# Side-chain replacements in a minibinder to RNase P subunit p30

The target was RNase P subunit p30 from Candidatus Woesearchaeota archaeon.

Target sequence: MACDIVLMNKDKEIEDFARKLGFTKVFFKEDIKSLKILQTENYSEKRKVIERKQIKILLNPHLLSVKDSLHYRRSGLDHILCNVMHKNNVAMAFTLNSLNNYIEIGRLMQNILLCRKYKVKVLFFSFAENVYGLKSKSDIESLLQVLGMTPGESKNALEFNSFIN

Starting minibinder: MSEEFKEYLERQEKAEEIISEEVYEKIYNSLNEEERREFKIFRHILRLKGQEFGEKAAKFIEEQLEEFLKYLEERRKRR

All structures and outcomes described here are computed predictions, not measurements.

1. Glu38Ala removed a side chain in the binder's third helix that lay against the target's Tyr102. Predicted binding was essentially unchanged, and the starting design remained the incumbent, the best design so far. Ala38 made no persistent contact, and the salt bridge from binder Arg47 to target Asp139 also disappeared. Neither interaction seemed indispensable.

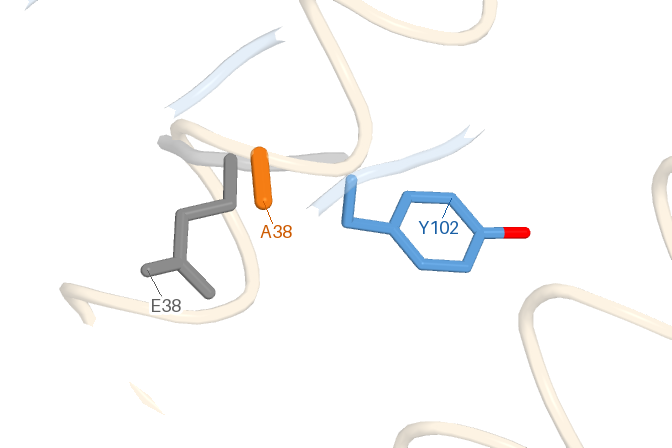
Glu38Ala beside target Tyr102, with the old side chain in gray, the new one in orange and the target in blue. These views use one predicted model apiece and draw its polar contacts as dashes; some don't hold up in repeat predictions, and the text doesn't count them.

2. Tyr8Ile/Leu48Tyr altered the first and third helices. Tyr8 had touched target Phe17, Leu21 and Tyr132 and hydrogen-bonded to the Leu134 backbone, while Leu48 had rested on Asp139 and Leu143. The pair was predicted to impair binding and was dropped. Ile8 touched Val131 but lost Leu21 and the hydrogen bond; Tyr48 kept leucine's contacts and added a bond to the Asp139 backbone. The shorter reach of isoleucine was a plausible cause, though crowding by Tyr48 could not be excluded.

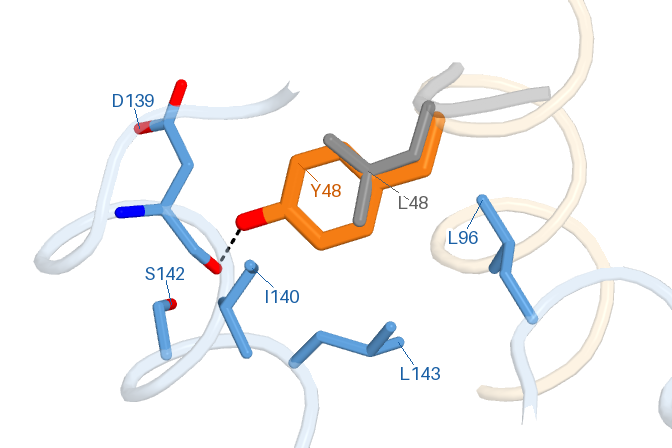
Leu48Tyr among target Leu96, Asp139, Ser142 and Leu143.

3. Glu4Trp/Ile41Leu replaced a glutamate that touched target Val131, near the like-charged Glu13, and an isoleucine seated on Met109 and Val146. The modelled binding hardly moved, so the incumbent stayed. Trp4 hydrogen-bonded to Glu13 and reached Phe17, and Leu41 extended to Leu147. Those gains may have been offset by the loss of the salt bridges from binder Arg47 and Glu52.

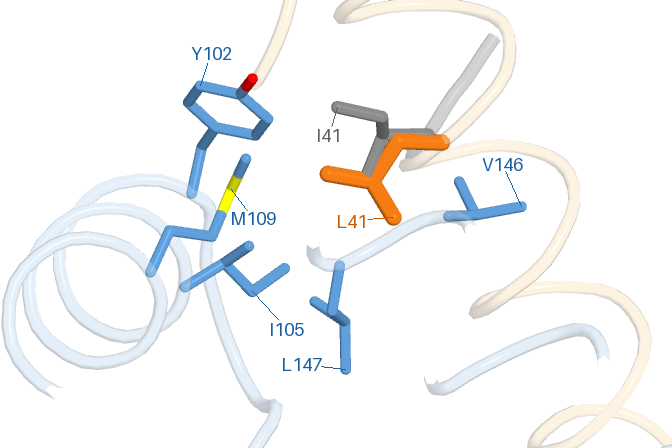
Ile41Leu with target Ile105, Met109, Val146 and Leu147.

4. In Glu7Ser/Tyr71Phe, the binder gave up a glutamate that packed against and hydrogen-bonded to target Tyr132, along with the hydroxyl of a fourth-helix tyrosine lying on Tyr102. No real change in binding was predicted, and neither replacement was kept. Ser7 only grazed Tyr132, whereas Phe71 preserved the ring contact. The lost polar groups apparently contributed little.

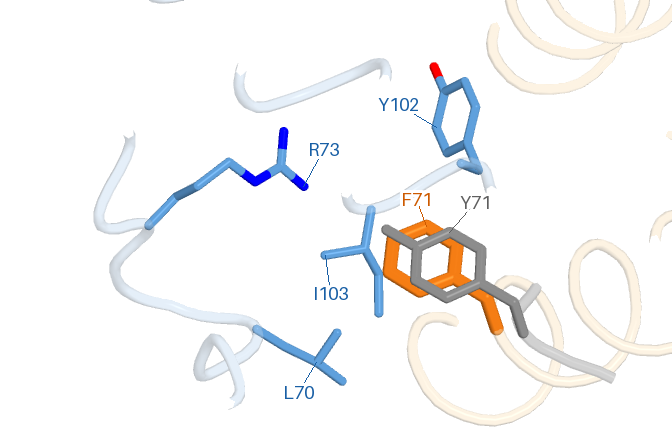
Tyr71Phe near target Tyr102 and Ile103.

5. Tyr71His set a smaller, more polar ring in place of the tyrosine facing target Tyr102. This too left predicted binding about level, and the incumbent stood. His71 still met Tyr102, and binder Gln12 gained a hydrogen bond to Asp139. The position appeared indifferent to which of these rings it carried.

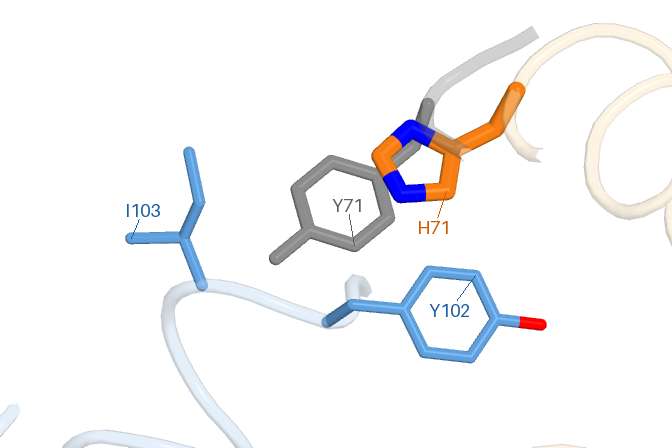
Tyr71His beside target Tyr102 and Ile103.

6. Arg11Lys/Glu38Gln made conservative exchanges at residues touching target Tyr132 and Tyr102, respectively. The mutant was predicted to impair binding and was set aside. It gave no reliable bound structure from which to read contacts. Since position 38 had tolerated alanine, suspicion fell on Lys11, which lacks the flat guanidinium group that lets arginine lie against an aromatic ring.

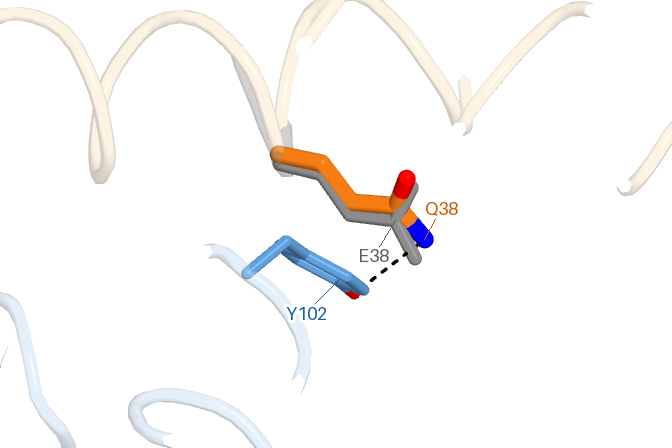
Glu38Gln and target Tyr102.

7. Phe5Glu/Tyr8Trp changed neighboring aromatics on the first helix. Phe5 had lain on target Phe17 and Lys20, and Tyr8 among Phe17, Leu21 and Tyr132. A large improvement in binding was predicted, and this mutant became the incumbent. Glu5 formed a salt bridge with Lys20 while still touching Phe17. Trp8 retained the tyrosine's contacts, including the hydrogen bond to the Leu134 backbone, and added Val131; binder Gln12 also bonded to Asp139. Charge pairing and fuller coverage of a hydrophobic patch were both plausible benefits, but their shares could not be separated.

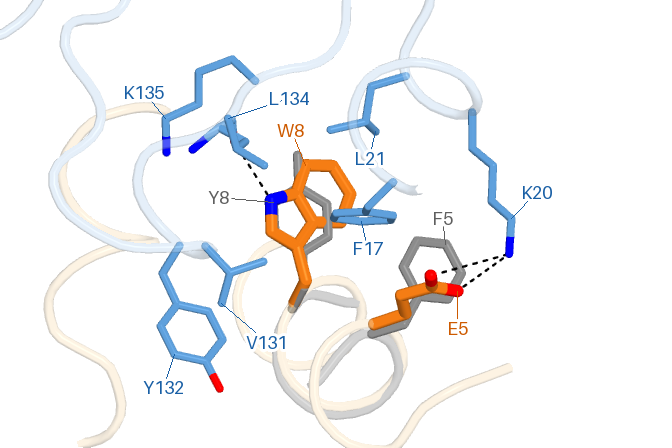
Phe5Glu/Tyr8Trp with target Phe17, Lys20, Leu21, Val131, Tyr132 and Leu134.

8. Arg11Tyr/Ile45Asp replaced the arginine on target Tyr132 and a third-helix isoleucine that rested on Leu99 and Ile105. Binding was predicted to be severely impaired, and the pair was discarded. No dependable complex emerged. A carboxylate pressed against aliphatic side chains would shed water without finding a polar partner, making Asp45 a likely liability, although the loss of Arg11 may also have mattered.

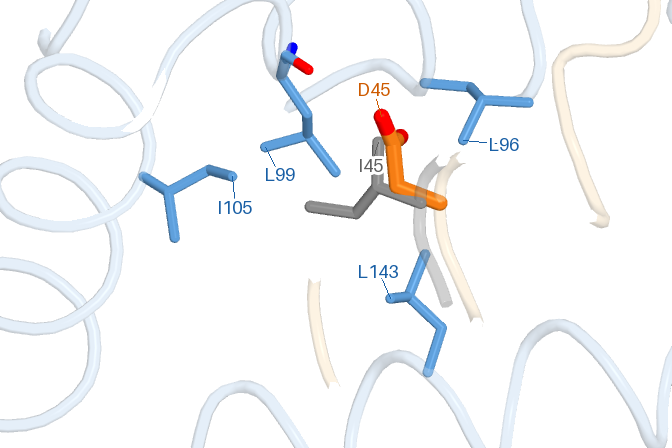
Ile45Asp amid target Leu96, Leu99, Ile105 and Leu143.

9. His44Val shortened a third-helix residue that touched target Ser142, Leu143 and Val146 and hydrogen-bonded to the Leu143 backbone. On its own it was predicted to improve binding, and it passed into the incumbent. Val44 touched only Leu143 and Val146, and the hydrogen bond from binder Gln51 to Lys135 also lapsed. A compact nonpolar group probably suited this aliphatic surface better than a polar ring, despite its reduced contact.

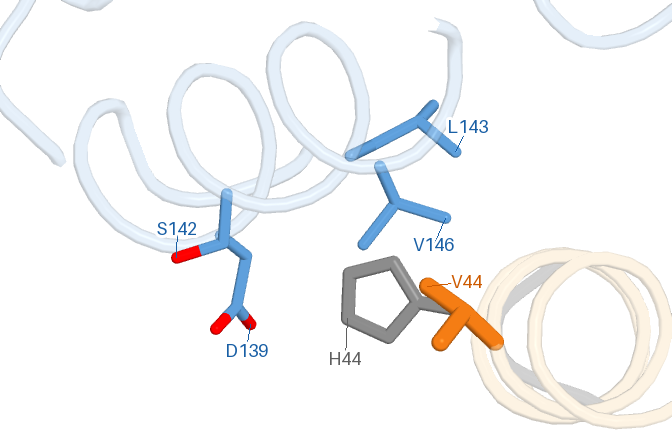
His44Val facing target Ser142, Leu143 and Val146.

10. Glu5Asp/Arg11His shortened both the acid paired with target Lys20 and the residue on Tyr132. The prediction was for much weaker binding, so the incumbent was retained. Asp5 kept the salt bridge and His11 still touched Tyr132, but hydrogen bonds from binder Gln12 to Asp139 and from Lys49 to the Leu99 backbone were lost. The shorter side chains may have shifted the binder, though the local contacts did not explain so large an effect.

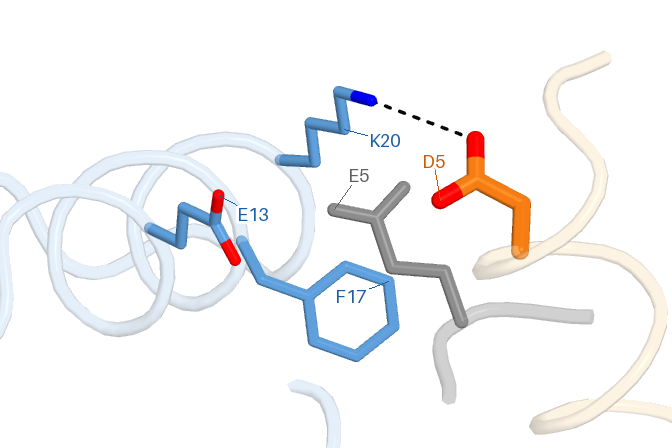
Glu5Asp near target Glu13, Phe17 and Lys20.

11. Arg11Gln/Glu38Lys neutralized the residue against target Tyr132 and reversed the charge against Tyr102. Together they were predicted to impair binding greatly, and neither was adopted. Both new residues still touched their tyrosines, but binder Glu52 lost its salt bridge to Lys135 and Leu48 its contact with Asp139. The result was consistent with a need for arginine at position 11, with the charge reversal as another possible cause.

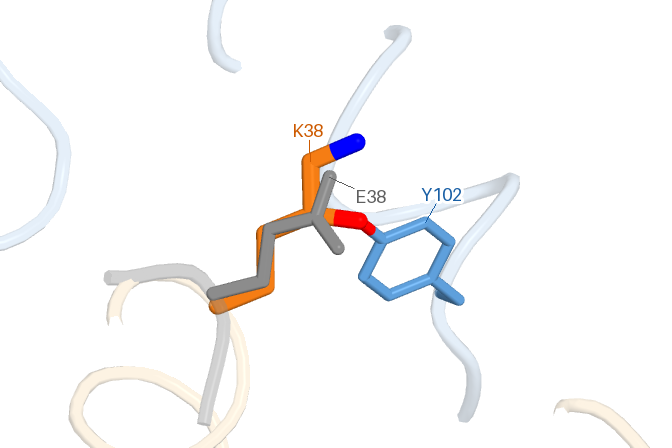
Glu38Lys beside target Tyr102.

12. Arg78Asn changed a residue near the binder's C terminus that touched target Leu70. Computed binding stayed about the same, and the replacement was not kept. Asn78 merely brushed Leu70, while binder Gln51 regained its bond to Lys135. This peripheral contact seemed to count for little.

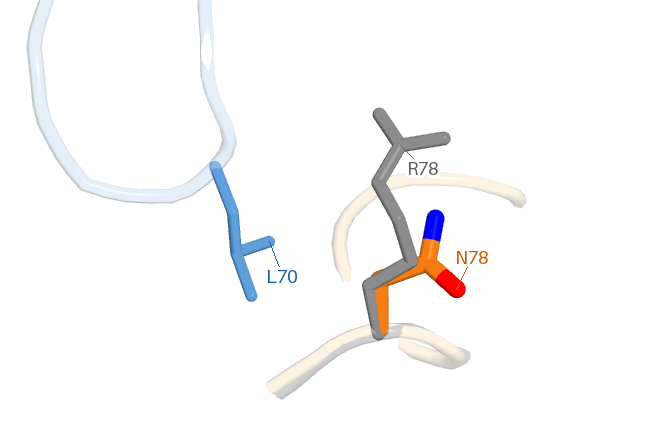
Arg78Asn and target Leu70.

13. Leu48Ala/Glu52Ala truncated successive turns of the third helix. Leu48 had covered target Asp139 and Leu143, and Glu52 had touched Gly133 and formed a salt bridge with Lys135. Predicted binding fell sharply, leaving the incumbent in place. Ala48 kept the backbone hydrogen bond to Lys135 and touched Leu96, but reached neither Asp139 nor Leu143; Ala52 made only glancing contacts. Lost packing and a lost charge pair probably accounted for the fall, in unknown proportions.

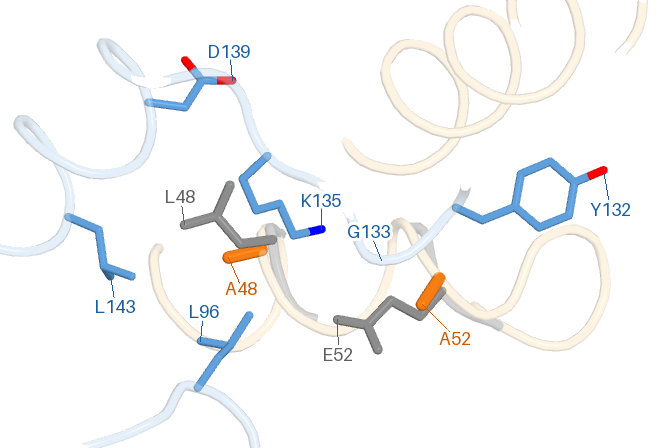
Leu48Ala/Glu52Ala with target Leu96, Gly133, Lys135, Asp139 and Leu143.

14. Ile41Leu/Gln51Phe replaced the isoleucine on target Met109 and Val146 and a glutamine that skimmed Tyr132 and Lys135. A severe impairment of binding was predicted, and the mutant was abandoned. Leu41 exchanged Met109 for Ile105 and Leu147, and binder Phe42 lost Ile105. Phe51 found no more contact than glutamine had. Because Leu41 had been tolerated in mutant 3, the cause may have been the poorly engaged phenyl ring, or a different fit of leucine in this background.

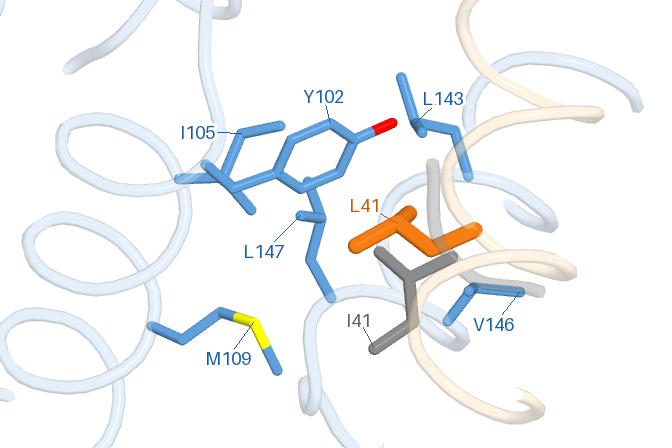
Ile41Leu among target Ile105, Met109, Val146 and Leu147.

15. Glu4Ala/Gln51Pro changed the glutamate on target Val131 and the same lightly engaged glutamine near Tyr132 and Lys135. The combination was predicted to improve binding and became the incumbent. Ala4 and Pro51 scarcely touched the target, and binder Gln12 lost its bond to Asp139, so the contacts offered no clear explanation. Removing an acid from the vicinity of target Glu13, or constraining the backbone with proline, might have helped.

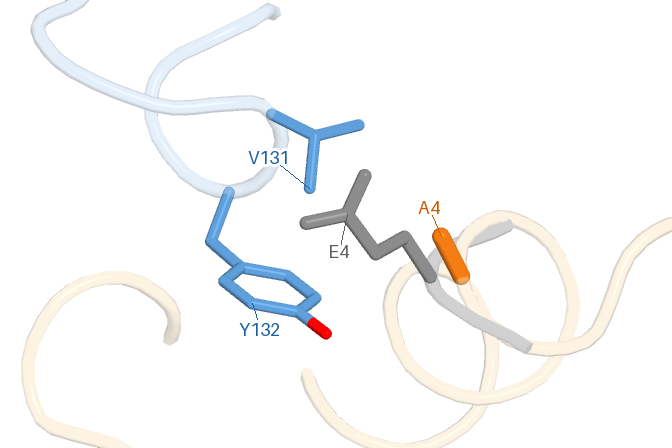
Glu4Ala near target Val131 and Tyr132.

16. Glu7Arg/Arg11Tyr altered first-helix residues that both lay against target Tyr132. Binding was predicted to suffer heavily, and the incumbent was unchanged. Arg7 touched Tyr132, but Tyr11 had no stable partner, and binder Trp8 lost its packing on Phe17, Leu21 and Tyr132. The helix appeared to have slipped from its seat, suggesting that an arginine one turn away could not stand in for Arg11.

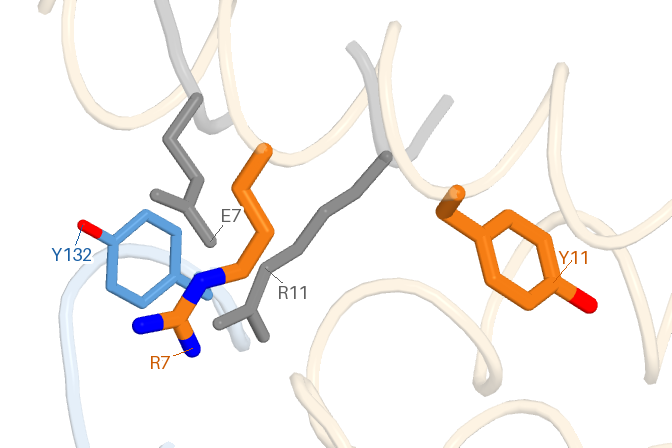
Glu7Arg/Arg11Tyr at target Tyr132, with the old binder superimposed on the new pose.

17. Ser2Thr/Glu3Lys changed N-terminal residues that had no lasting contact with the target. The effect on predicted binding was negligible, and the pair was not kept. Thr2 and Lys3 likewise stayed clear of the target, which probably explained why even a charge reversal was tolerated.

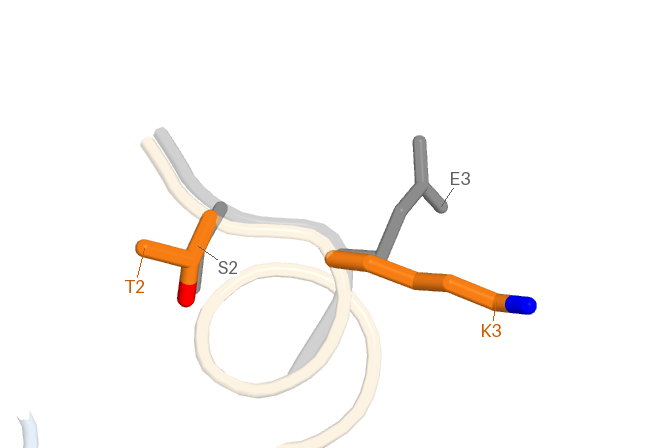
Ser2Thr/Glu3Lys, with no target residue close enough to be drawn.

The best design was mutant 15, carrying Glu4Ala/Phe5Glu/Tyr8Trp/His44Val/Gln51Pro. Its interface was modelled with confidence, and it was predicted to bind far better than the starting design.

Final sequence: MSEAEKEWLERQEKAEEIISEEVYEKIYNSLNEEERREFKIFRVILRLKGPEFGEKAAKFIEEQLEEFLKYLEERRKRR

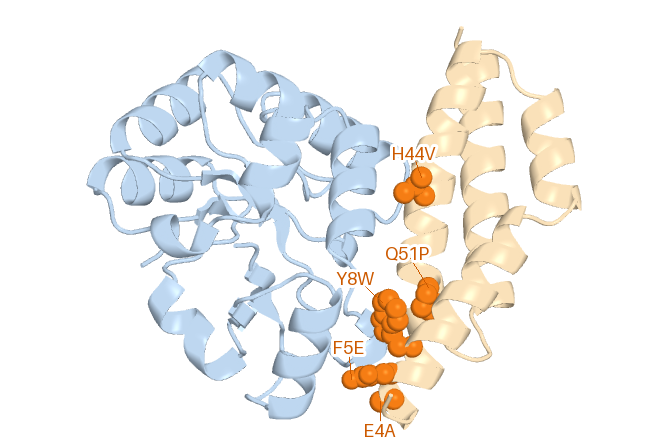
The final complex, with the target in pale blue, the binder in pale orange and side chains that differ from the start as orange spheres.

On the binder's first helix, the predictions favored tryptophan at position 8, covering target Phe17, Leu21 and Tyr132 and bonding to the Leu134 backbone, together with glutamate at 5 opposite Lys20. They also favored keeping Arg11 against Tyr132: every mutant lacking it fared worse, although it was never replaced alone.

On the third helix, the favored design presented aliphatic residues: Ile41 to target Met109 and Val146, Val44 to Leu143, Ile45 to Leu99 and Ile105, and Leu48 to Asp139 and Leu143. Of these, only the benefit of Val44 was isolated. Binder Arg47 and Glu52 paired with Asp139 and Lys135, and Lys49 bonded to Leu99 and Asn100. Alanine at 4 and proline at 51 were favored as a pair, while positions 2, 3, 71 and 78 tolerated the replacements tried.

The predictions argued against an acid at position 45, shrinking 48 and 52 together, and isoleucine at 8 or phenylalanine at 51 in the combinations tested. Added contacts alone were a poor guide, and matching each side chain's size and polarity to the surface beneath it appeared to matter more.